Our target is a bacterial plasmid stabilization protein. The site we are looking at lies mostly on its helices, with a strand and a loop along one edge, and it mixes aromatic and aliphatic side chains with charged ones.

Here is the target sequence: MRYLLSFLPEVEEDAVSAYVWYEEKYKGLGEEFLRAFYASTAEIARTPNLYPKIYKNFHRKLLKRFPYAVYFLIESGAVIVYGLFHCARNPYLIQEKINNRPS

And here is the starting design, a minibinder of 76 residues: MDAEEKARAIIRLRKKYPEHFQAYYANPDHPPEALAGFSEEELREALRDAKEKSEEFGLDFFKPFIEAIETVLARR

Predicted complex (target, then binder):
Amino acid sequence: MRYLLSFLPEVEEDAVSAYVWYEEKYKGLGEEFLRAFYASTAEIARTPNLYPKIYKNFHRKLLKRFPYAVYFLIESGAVIVYGLFHCARNPYLIQEKINNRPS
Amino acid sequence: MDAEEKARAIIRLRKKYPEHFQAYYANPDHPPEALAGFSEEELREALRDAKEKSEEFGLDFFKPFIEAIETVLARR
């Protein structure tokens, strides 16, 4: 029932960047961000098709409590996380970034 | 310890134990029984690494995860 979950290497850099930004604002906030991120990807892996496609075959899910979205593909029983970006970021730049990430 | 090093330590441990973390985070209540399907050896290995990384990098991130593992082990 649950999909296999994997992350592109570039998503580590997305997460590190967000963590550092939040931790600089408030000690411990970066840890809360990573908790929300990992909770969200676990939820995605349970029922990935609940989250709408927003561009080509990419799905998007908003994080709880943080203005970030997880971008992912669904392939043969697997969820592949392609990106983690701030919701205010230009959608065309996000589309360009995820199109250029190799799977 | 700078924030980037802390973030990478968290991410790397999550990558080492992907099934433990996926099970732990699957339920928003994070019940300890979510981890009950792992062997004692698998639980003790993840527990030791989480405690070591928490001490080495001054992290609070793993505290609830550690407590959940300890709860499951205490029930056995």
């Amino acid at each position: 029932m649950r999909y296999l979950l994997s992350f592109l290497p570039e998503v580590e850099e997305d997460a590190v960047s967000a963590y550092v930004w939040y931790e600089e604002k408030y000690k411990g906030l970066g840890e809360e961000f990573l908790r929300a991120f990992y909770a969200s990807t676990a939820e995605i892996a349970r029922t990935p098709n609940l989250y709408p496609k927003i561009y080509k075959n990419f799905h998007r899910k908003l994080l709880k409590r943080f203005p970030y979205a997880v971008y992912f593909l669904i392939e043969s029983g697997a969820v592949i996380v392609y990106g983690l970006f701030h919701c205010a970021r230009n959608p065309y730049l996000i589309q360009e970034k995820i199109n250029n990430r190799p799977s | 310890m700078d924030a980037e090093e802390k973030a990478r330590a968290i991410i790397r441990l999550r990558k080492k134990y992907p099934e433990h973390f996926q099970a732990y985070y699957a339920n928003p209540d994070h019940p300890p029984e979510a981890l009950a399907g792992f062997s004692e050896e698998e639980l003790r290995e993840a527990l030791r690494d989480a405690k070591e990384k928490s001490e080495e990098f001054g992290l609070d991130f793993f505290k609830p995860f550690i407590e959940a593992i300890e709860t499951v082990l205490a029930r056995r």

Every structure here comes from a model, and every outcome is a prediction made by scoring that structure, with nothing measured.

At the start, the binder's first helix lays A3, E4, K6 and A7 against a patch formed by target V16, Y19, V20 and E23. Further along, binder I10, I11 and R14 reach target L34, E12, F7 and Y38, while binder R8 and K15 form salt bridges with target glutamates. The binder's second helix contributes Q22 and Y25, and its fifth brings D60 and F61 up to target E31 and R35. We compare each mutant with the working design, meaning the best one so far.

We begin with A26->G, which ties with the starting design by the score. This second-helix alanine only grazes the target, as does the glycine. Binder Y25 loses its packing and Q22 its hydrogen bond, while binder F21 settles against target Y38, which may compensate.

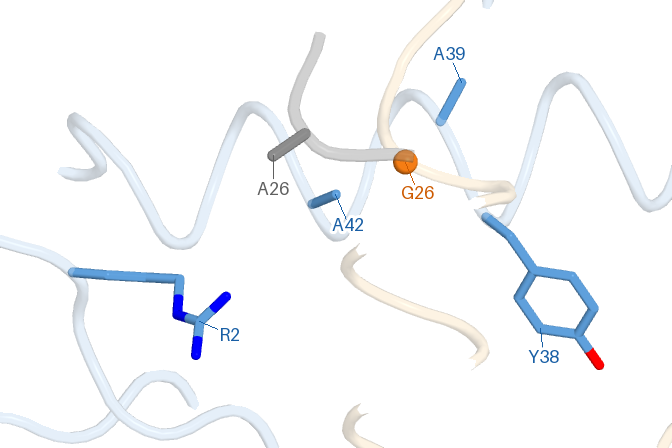
Binder change A26->G, with the old side chain in gray, the new in orange, and target R2, Y38, A39 and A42 in blue. These views use one predicted model apiece and draw its polar contacts as dashes; the discussion ignores those that don't recur across predictions.

F61->Y, in the fifth helix, also comes out level. Tyrosine keeps the backbone hydrogen bonds to target E31 and R35 and still lies against E31, L34 and R35, though it leaves target Y38. Apparently either ring can do the job here.

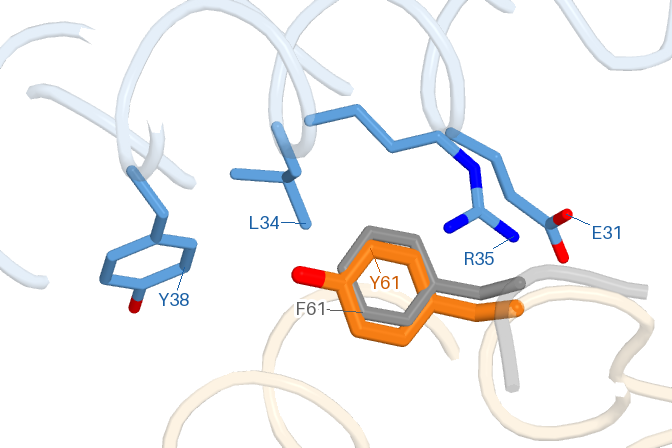
Binder change F61->Y beside target E31, L34, R35 and Y38.

The mutant A7->W/F61->M is far inferior by the score. The model cannot place it reliably, so we have no new contacts to read. Binder A7 normally sits against target V16 and Y19, where tryptophan may simply not fit, but the ring at binder position 61 disappears at the same time.

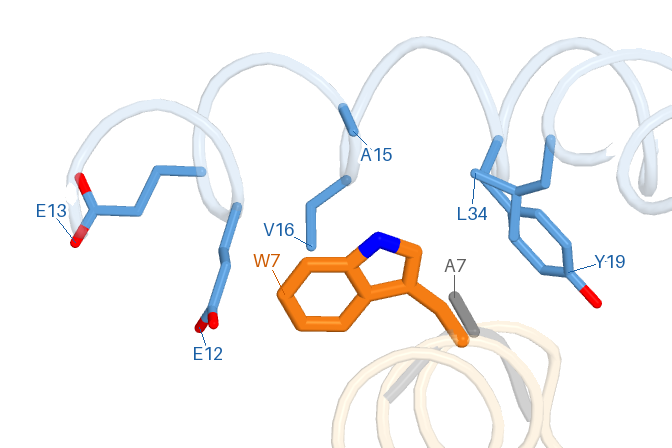
Binder change A7->W with target E12, A15, V16, Y19 and L34.

With A3->Y/P64->W, the score hardly moves. Near the start of the first helix, the new tyrosine keeps target V20 and E23 and trades Y19 for E24. Binder P64 only brushes target R35, and its replacement finds no lasting partner. Both positions seem to have room for bulk.

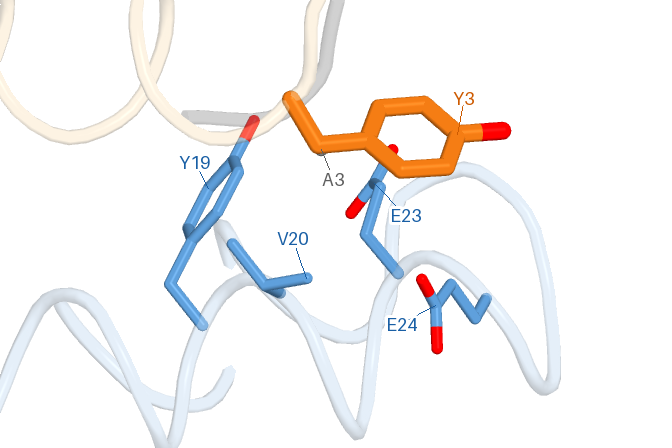
Binder change A3->Y near target Y19, V20, E23 and E24.

Next comes R8->N/F61->Q, which is inferior by a wide margin. The short, neutral asparagine gives up arginine's salt bridges to target E12 and E13. The glutamine hydrogen-bonds to target E31 but loses all of the ring's packing, along with the backbone bond to target R35. Separate parts of the interface suffer together, so we cannot apportion the cost.

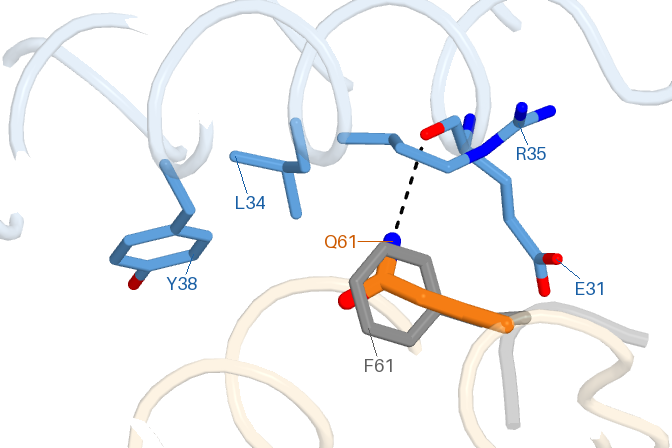
Binder change F61->Q facing target E31, L34, R35 and Y38.

I11->F/R14->F, both in the first helix, is inferior by the score. Binder F11 reaches more of the target than isoleucine does, adding F7, V11, A15 and F37, while binder F14 keeps only target Y38. Elsewhere, binder D60 loses its backbone bond to target R35, and binder F61 leaves target Y38. Perhaps the added bulk unsettles the fifth helix.

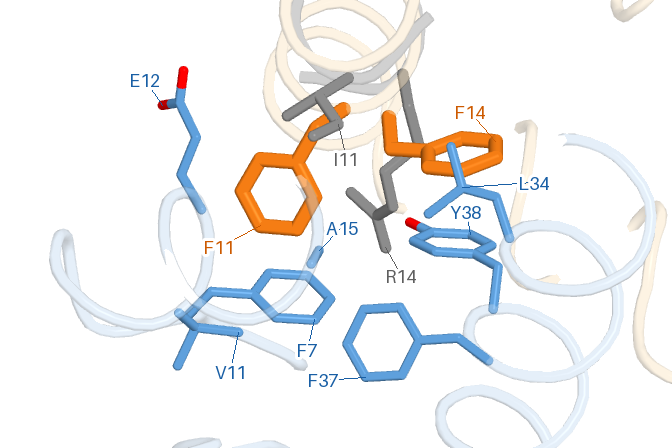
Binder changes I11->F/R14->F among target F7, V11, E12, A15, F37 and Y38.

The score also rates R8->N/Q22->W inferior. Again the salt bridges from binder position 8 vanish. In the second helix, Q22 rests on target R2 and L5 and hydrogen-bonds to the backbone of target Y3, whereas tryptophan moves over to target A42 and A45. That new packing presumably fails to repay the lost polar contacts, though either change could be responsible.

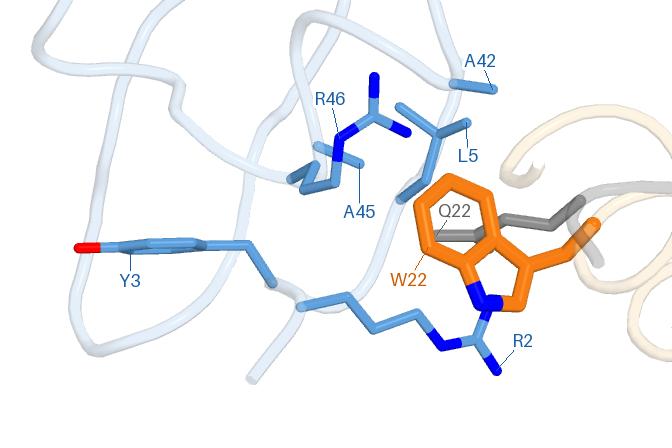
Binder change Q22->W with target R2, Y3, L5, A42 and A45.

F61->S, on its own, is inferior by the score. Serine stays with target E31 but no longer covers L34, R35 or Y38, and binder positions 60 and 61 both lose their backbone bonds to target R35. This single change suggests that the ring both covers a nonpolar surface and holds the nearby backbone in place.

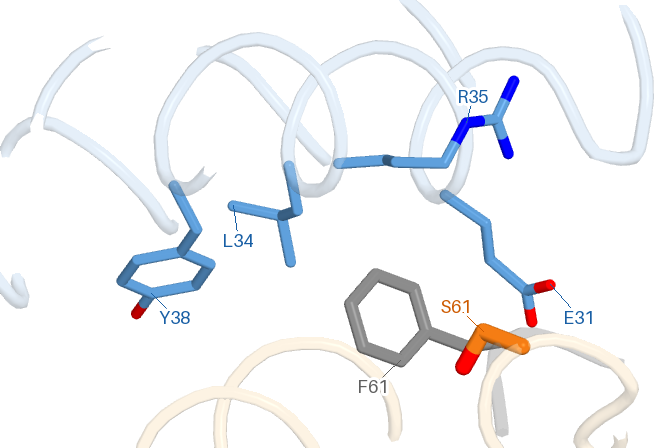
Binder change F61->S next to target E31, L34, R35 and Y38.

R14->Q is superior by the score and becomes the working design. Glutamine keeps the first helix in touch with target Y38 while letting go of target F7, and binder R12 now meets target E12. A smaller, uncharged polar side chain may sit more comfortably beside this aromatic patch, or the benefit may come through the neighboring arginine.

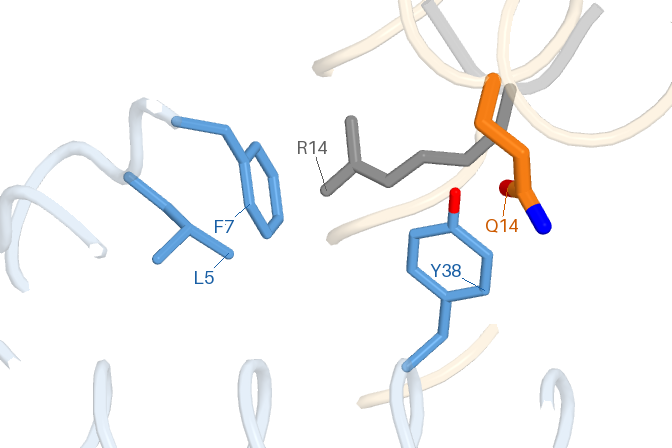
Binder change R14->Q beside target L5, F7 and Y38.

On that background, Y25->F/V72->A proves superior, and we carry both changes forward. Binder Y25 by now touches only target Y38, whereas phenylalanine lies against target R35, Y38 and A39. Dropping the hydroxyl plausibly lets the ring nestle against that helix. Binder position 72, in the fifth helix, has no stable contact before or after, but we cannot rule out a contribution from it.

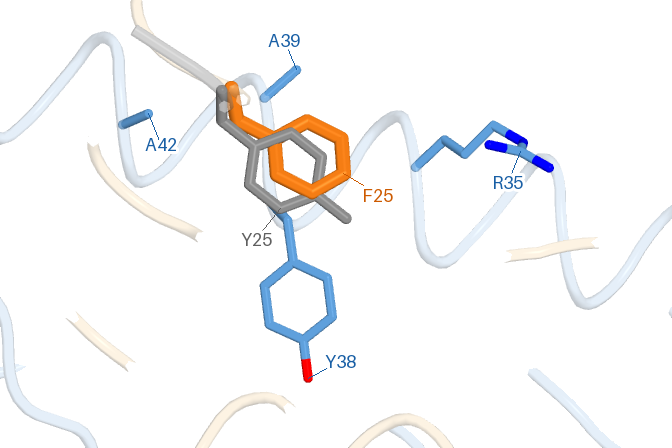
Binder change Y25->F with target R35, Y38, A39 and A42.

Q22->A/F61->Y scores on a par with this new working design. Alanine surrenders the packing on target R2 and L5 and the bond to target Y3. Tyrosine again keeps the ring's partners except target Y38, and binder P64 slips off target R35. So the glutamine's contacts look dispensable, at least in this pairing.

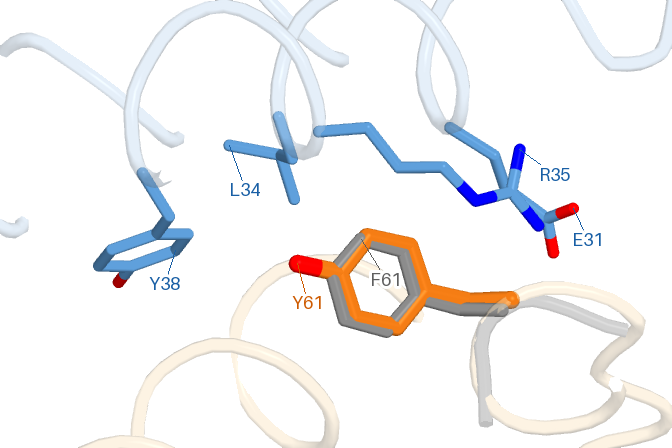
Binder change F61->Y among target E31, L34, R35 and Y38.

Now take Q14->Y/F25->Q, which is inferior by the score. Tyrosine meets target Y38 just as binder Q14 does. Glutamine at binder position 25, however, leaves target R35, Y38 and A39 for A42 and a backbone bond to R46. Losing the ring's nonpolar packing is the likelier cause, although neither change is tested alone.

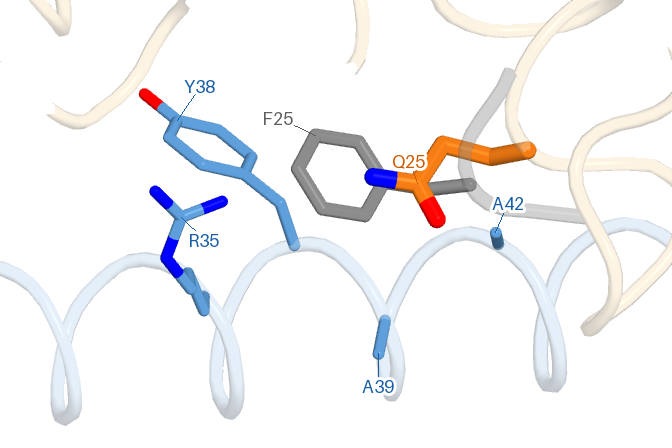
Binder change F25->Q near target R35, Y38, A39 and A42.

E19->R leaves the score essentially where it is. This reverses a charge on the binder's second helix, but neither side chain holds a contact with the target, which probably explains the indifference.

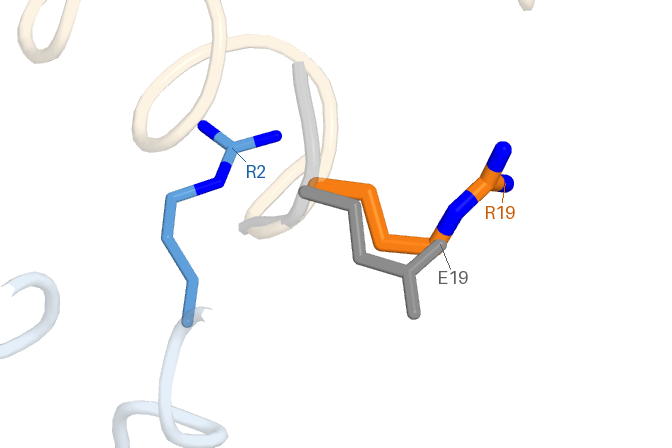
Binder change E19->R, shown with target R2.

For K15->R, the result is a tie as well. Arginine preserves lysine's salt bridge to target E12, and binder I11 picks up target V16. Either positive side chain seems to serve at this point on the first helix, and the working design keeps its lysine.

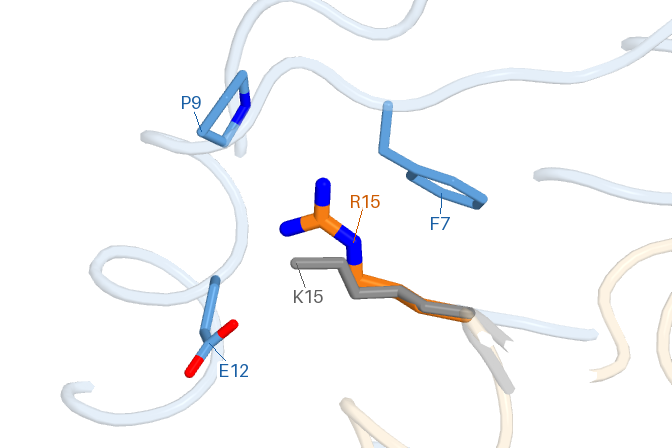
Binder change K15->R beside target F7, P9 and E12.

Q14->Y/F25->I is far inferior by the score. Binder Y14 still meets target Y38, but isoleucine replaces the ring's packing with just a backbone bond to target R35. The interface shifts: some packing appears elsewhere, while binder K15 loses its salt bridge and binder Q22 its hydrogen bond. A branched aliphatic side chain may be a poor substitute for a flat ring, though the tyrosine could share the blame.

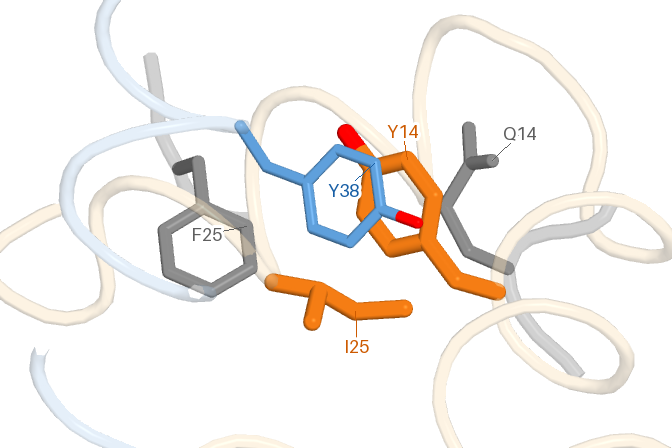
Binder changes Q14->Y/F25->I near target Y38, with the old binder superimposed on the new pose.

The score puts I11->D/Q22->W far below the working design, and no dependable bound arrangement emerges. Binder I11 normally lies against target E12 and A15, so aspartate would bring a negative charge up to a glutamate. That repulsion is a reasonable guess, but tryptophan at binder position 22 also appears in an earlier inferior mutant.

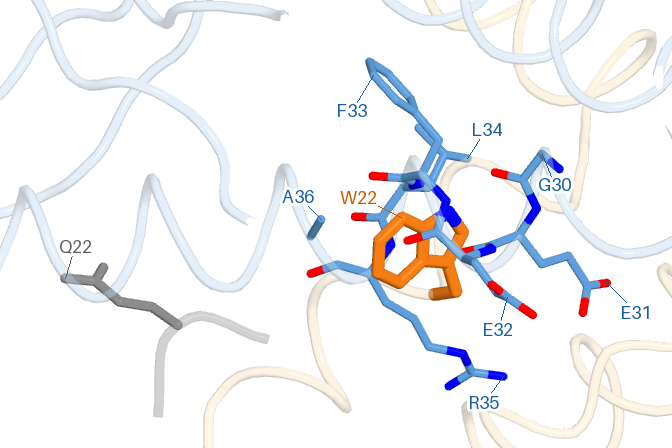
Binder change Q22->W, with the mutant overlaid on the earlier design's pose and target G30 through A36 drawn.

A26->V/F61->M comes out greatly inferior. Valine gains packing against target R46. Methionine still touches target E31, L34 and R35, but loses Y38 and the backbone bond to R35. Binder Q22 also loses its hydrogen bond, and binder P64 its packing. A flexible chain may brace this region less well than a ring, although the valine could be disruptive too.

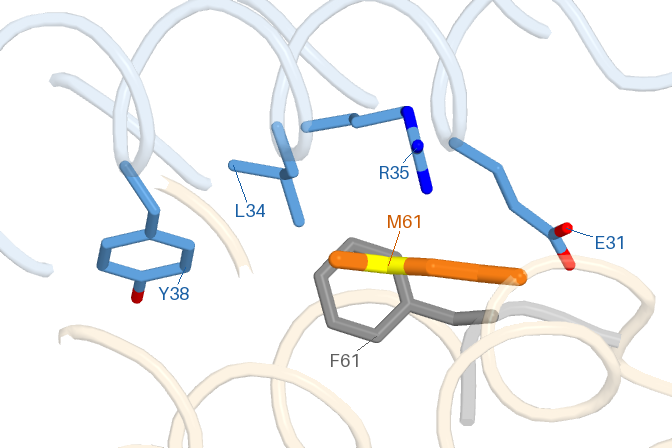
Binder change F61->M facing target E31, L34, R35 and Y38.

D60->N is level with the working design by the score. Asparagine removes a negative charge close to target E31 and retains the backbone bonds to target E31 and R35. You might expect relief from repulsion to help, but this position appears to act mainly through its backbone.

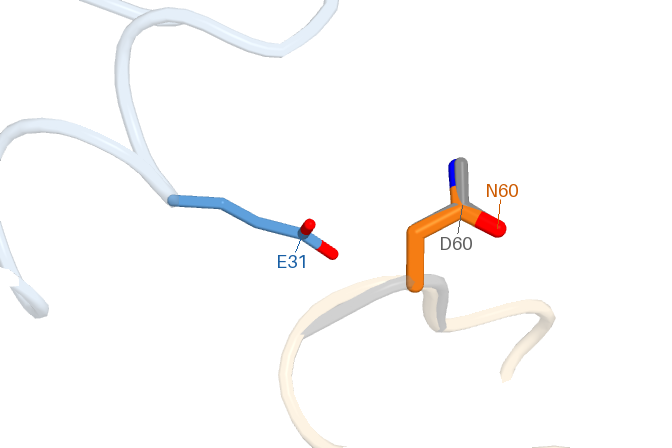
Binder change D60->N next to target E31.

With I10->G/F61->Y, we get a far inferior score. Glycine abandons isoleucine's contact with target L34, and binder Y61, though still packed against the target, now lacks its backbone bonds. Since the tyrosine is tolerated in earlier mutants, suspicion falls on the glycine, which removes a nonpolar side chain and may loosen the first helix.

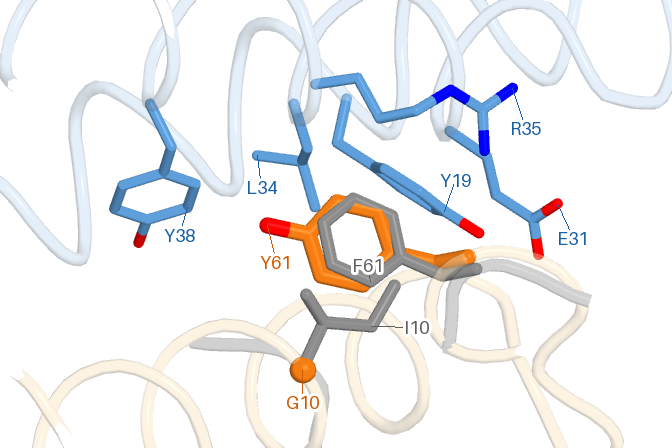
Binder changes I10->G/F61->Y with target Y19, E31, L34, R35 and Y38.

The best design overall therefore carries R14->Q/Y25->F/V72->A. It is superior to the start by the score, and its interface is modelled with confidence.

Here is its sequence: MDAEEKARAIIRLQKKYPEHFQAYFANPDHPPEALAGFSEEELREALRDAKEKSEEFGLDFFKPFIEAIETALARR

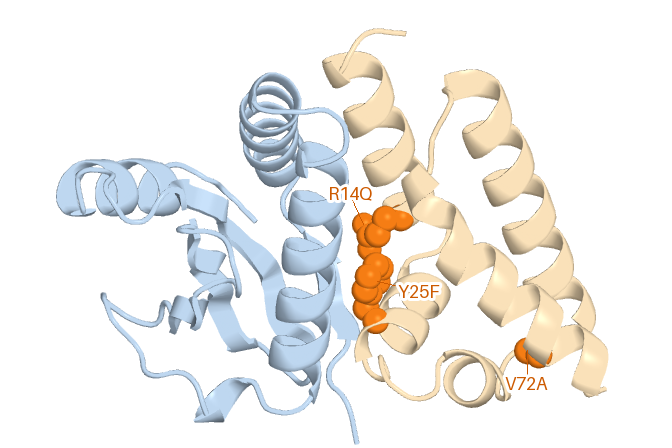
The whole final complex, with the target in pale blue, the binder in pale orange and the side chains that differ from the start as orange spheres.

So what does this target want from a binder? The predictions favor aromatic rings against the target helix bearing L34, R35 and Y38: phenylalanine at binder position 25, and phenylalanine or tyrosine at 61, with the backbone of binder positions 60 and 61 bonded to target E31 and R35. On the binder's first helix they favor glutamine over arginine at 14. Less directly, since the evidence comes from paired changes, they support a small residue at 7, isoleucines at 10 and 11, and arginine at 8 facing target E12 and E13. Lysine or arginine at binder position 15 can supply the neighboring salt bridge.

The predictions leave some freedom at binder positions 3, 19 and 64, and accept alanine at 22. They argue against giving up the ring at 61 and, with the same caution about paired changes, against losing the ring at 25, placing tryptophan at 7 or 22, glycine at 10 or an acid at 11, or crowding 11 and 14 with phenylalanines.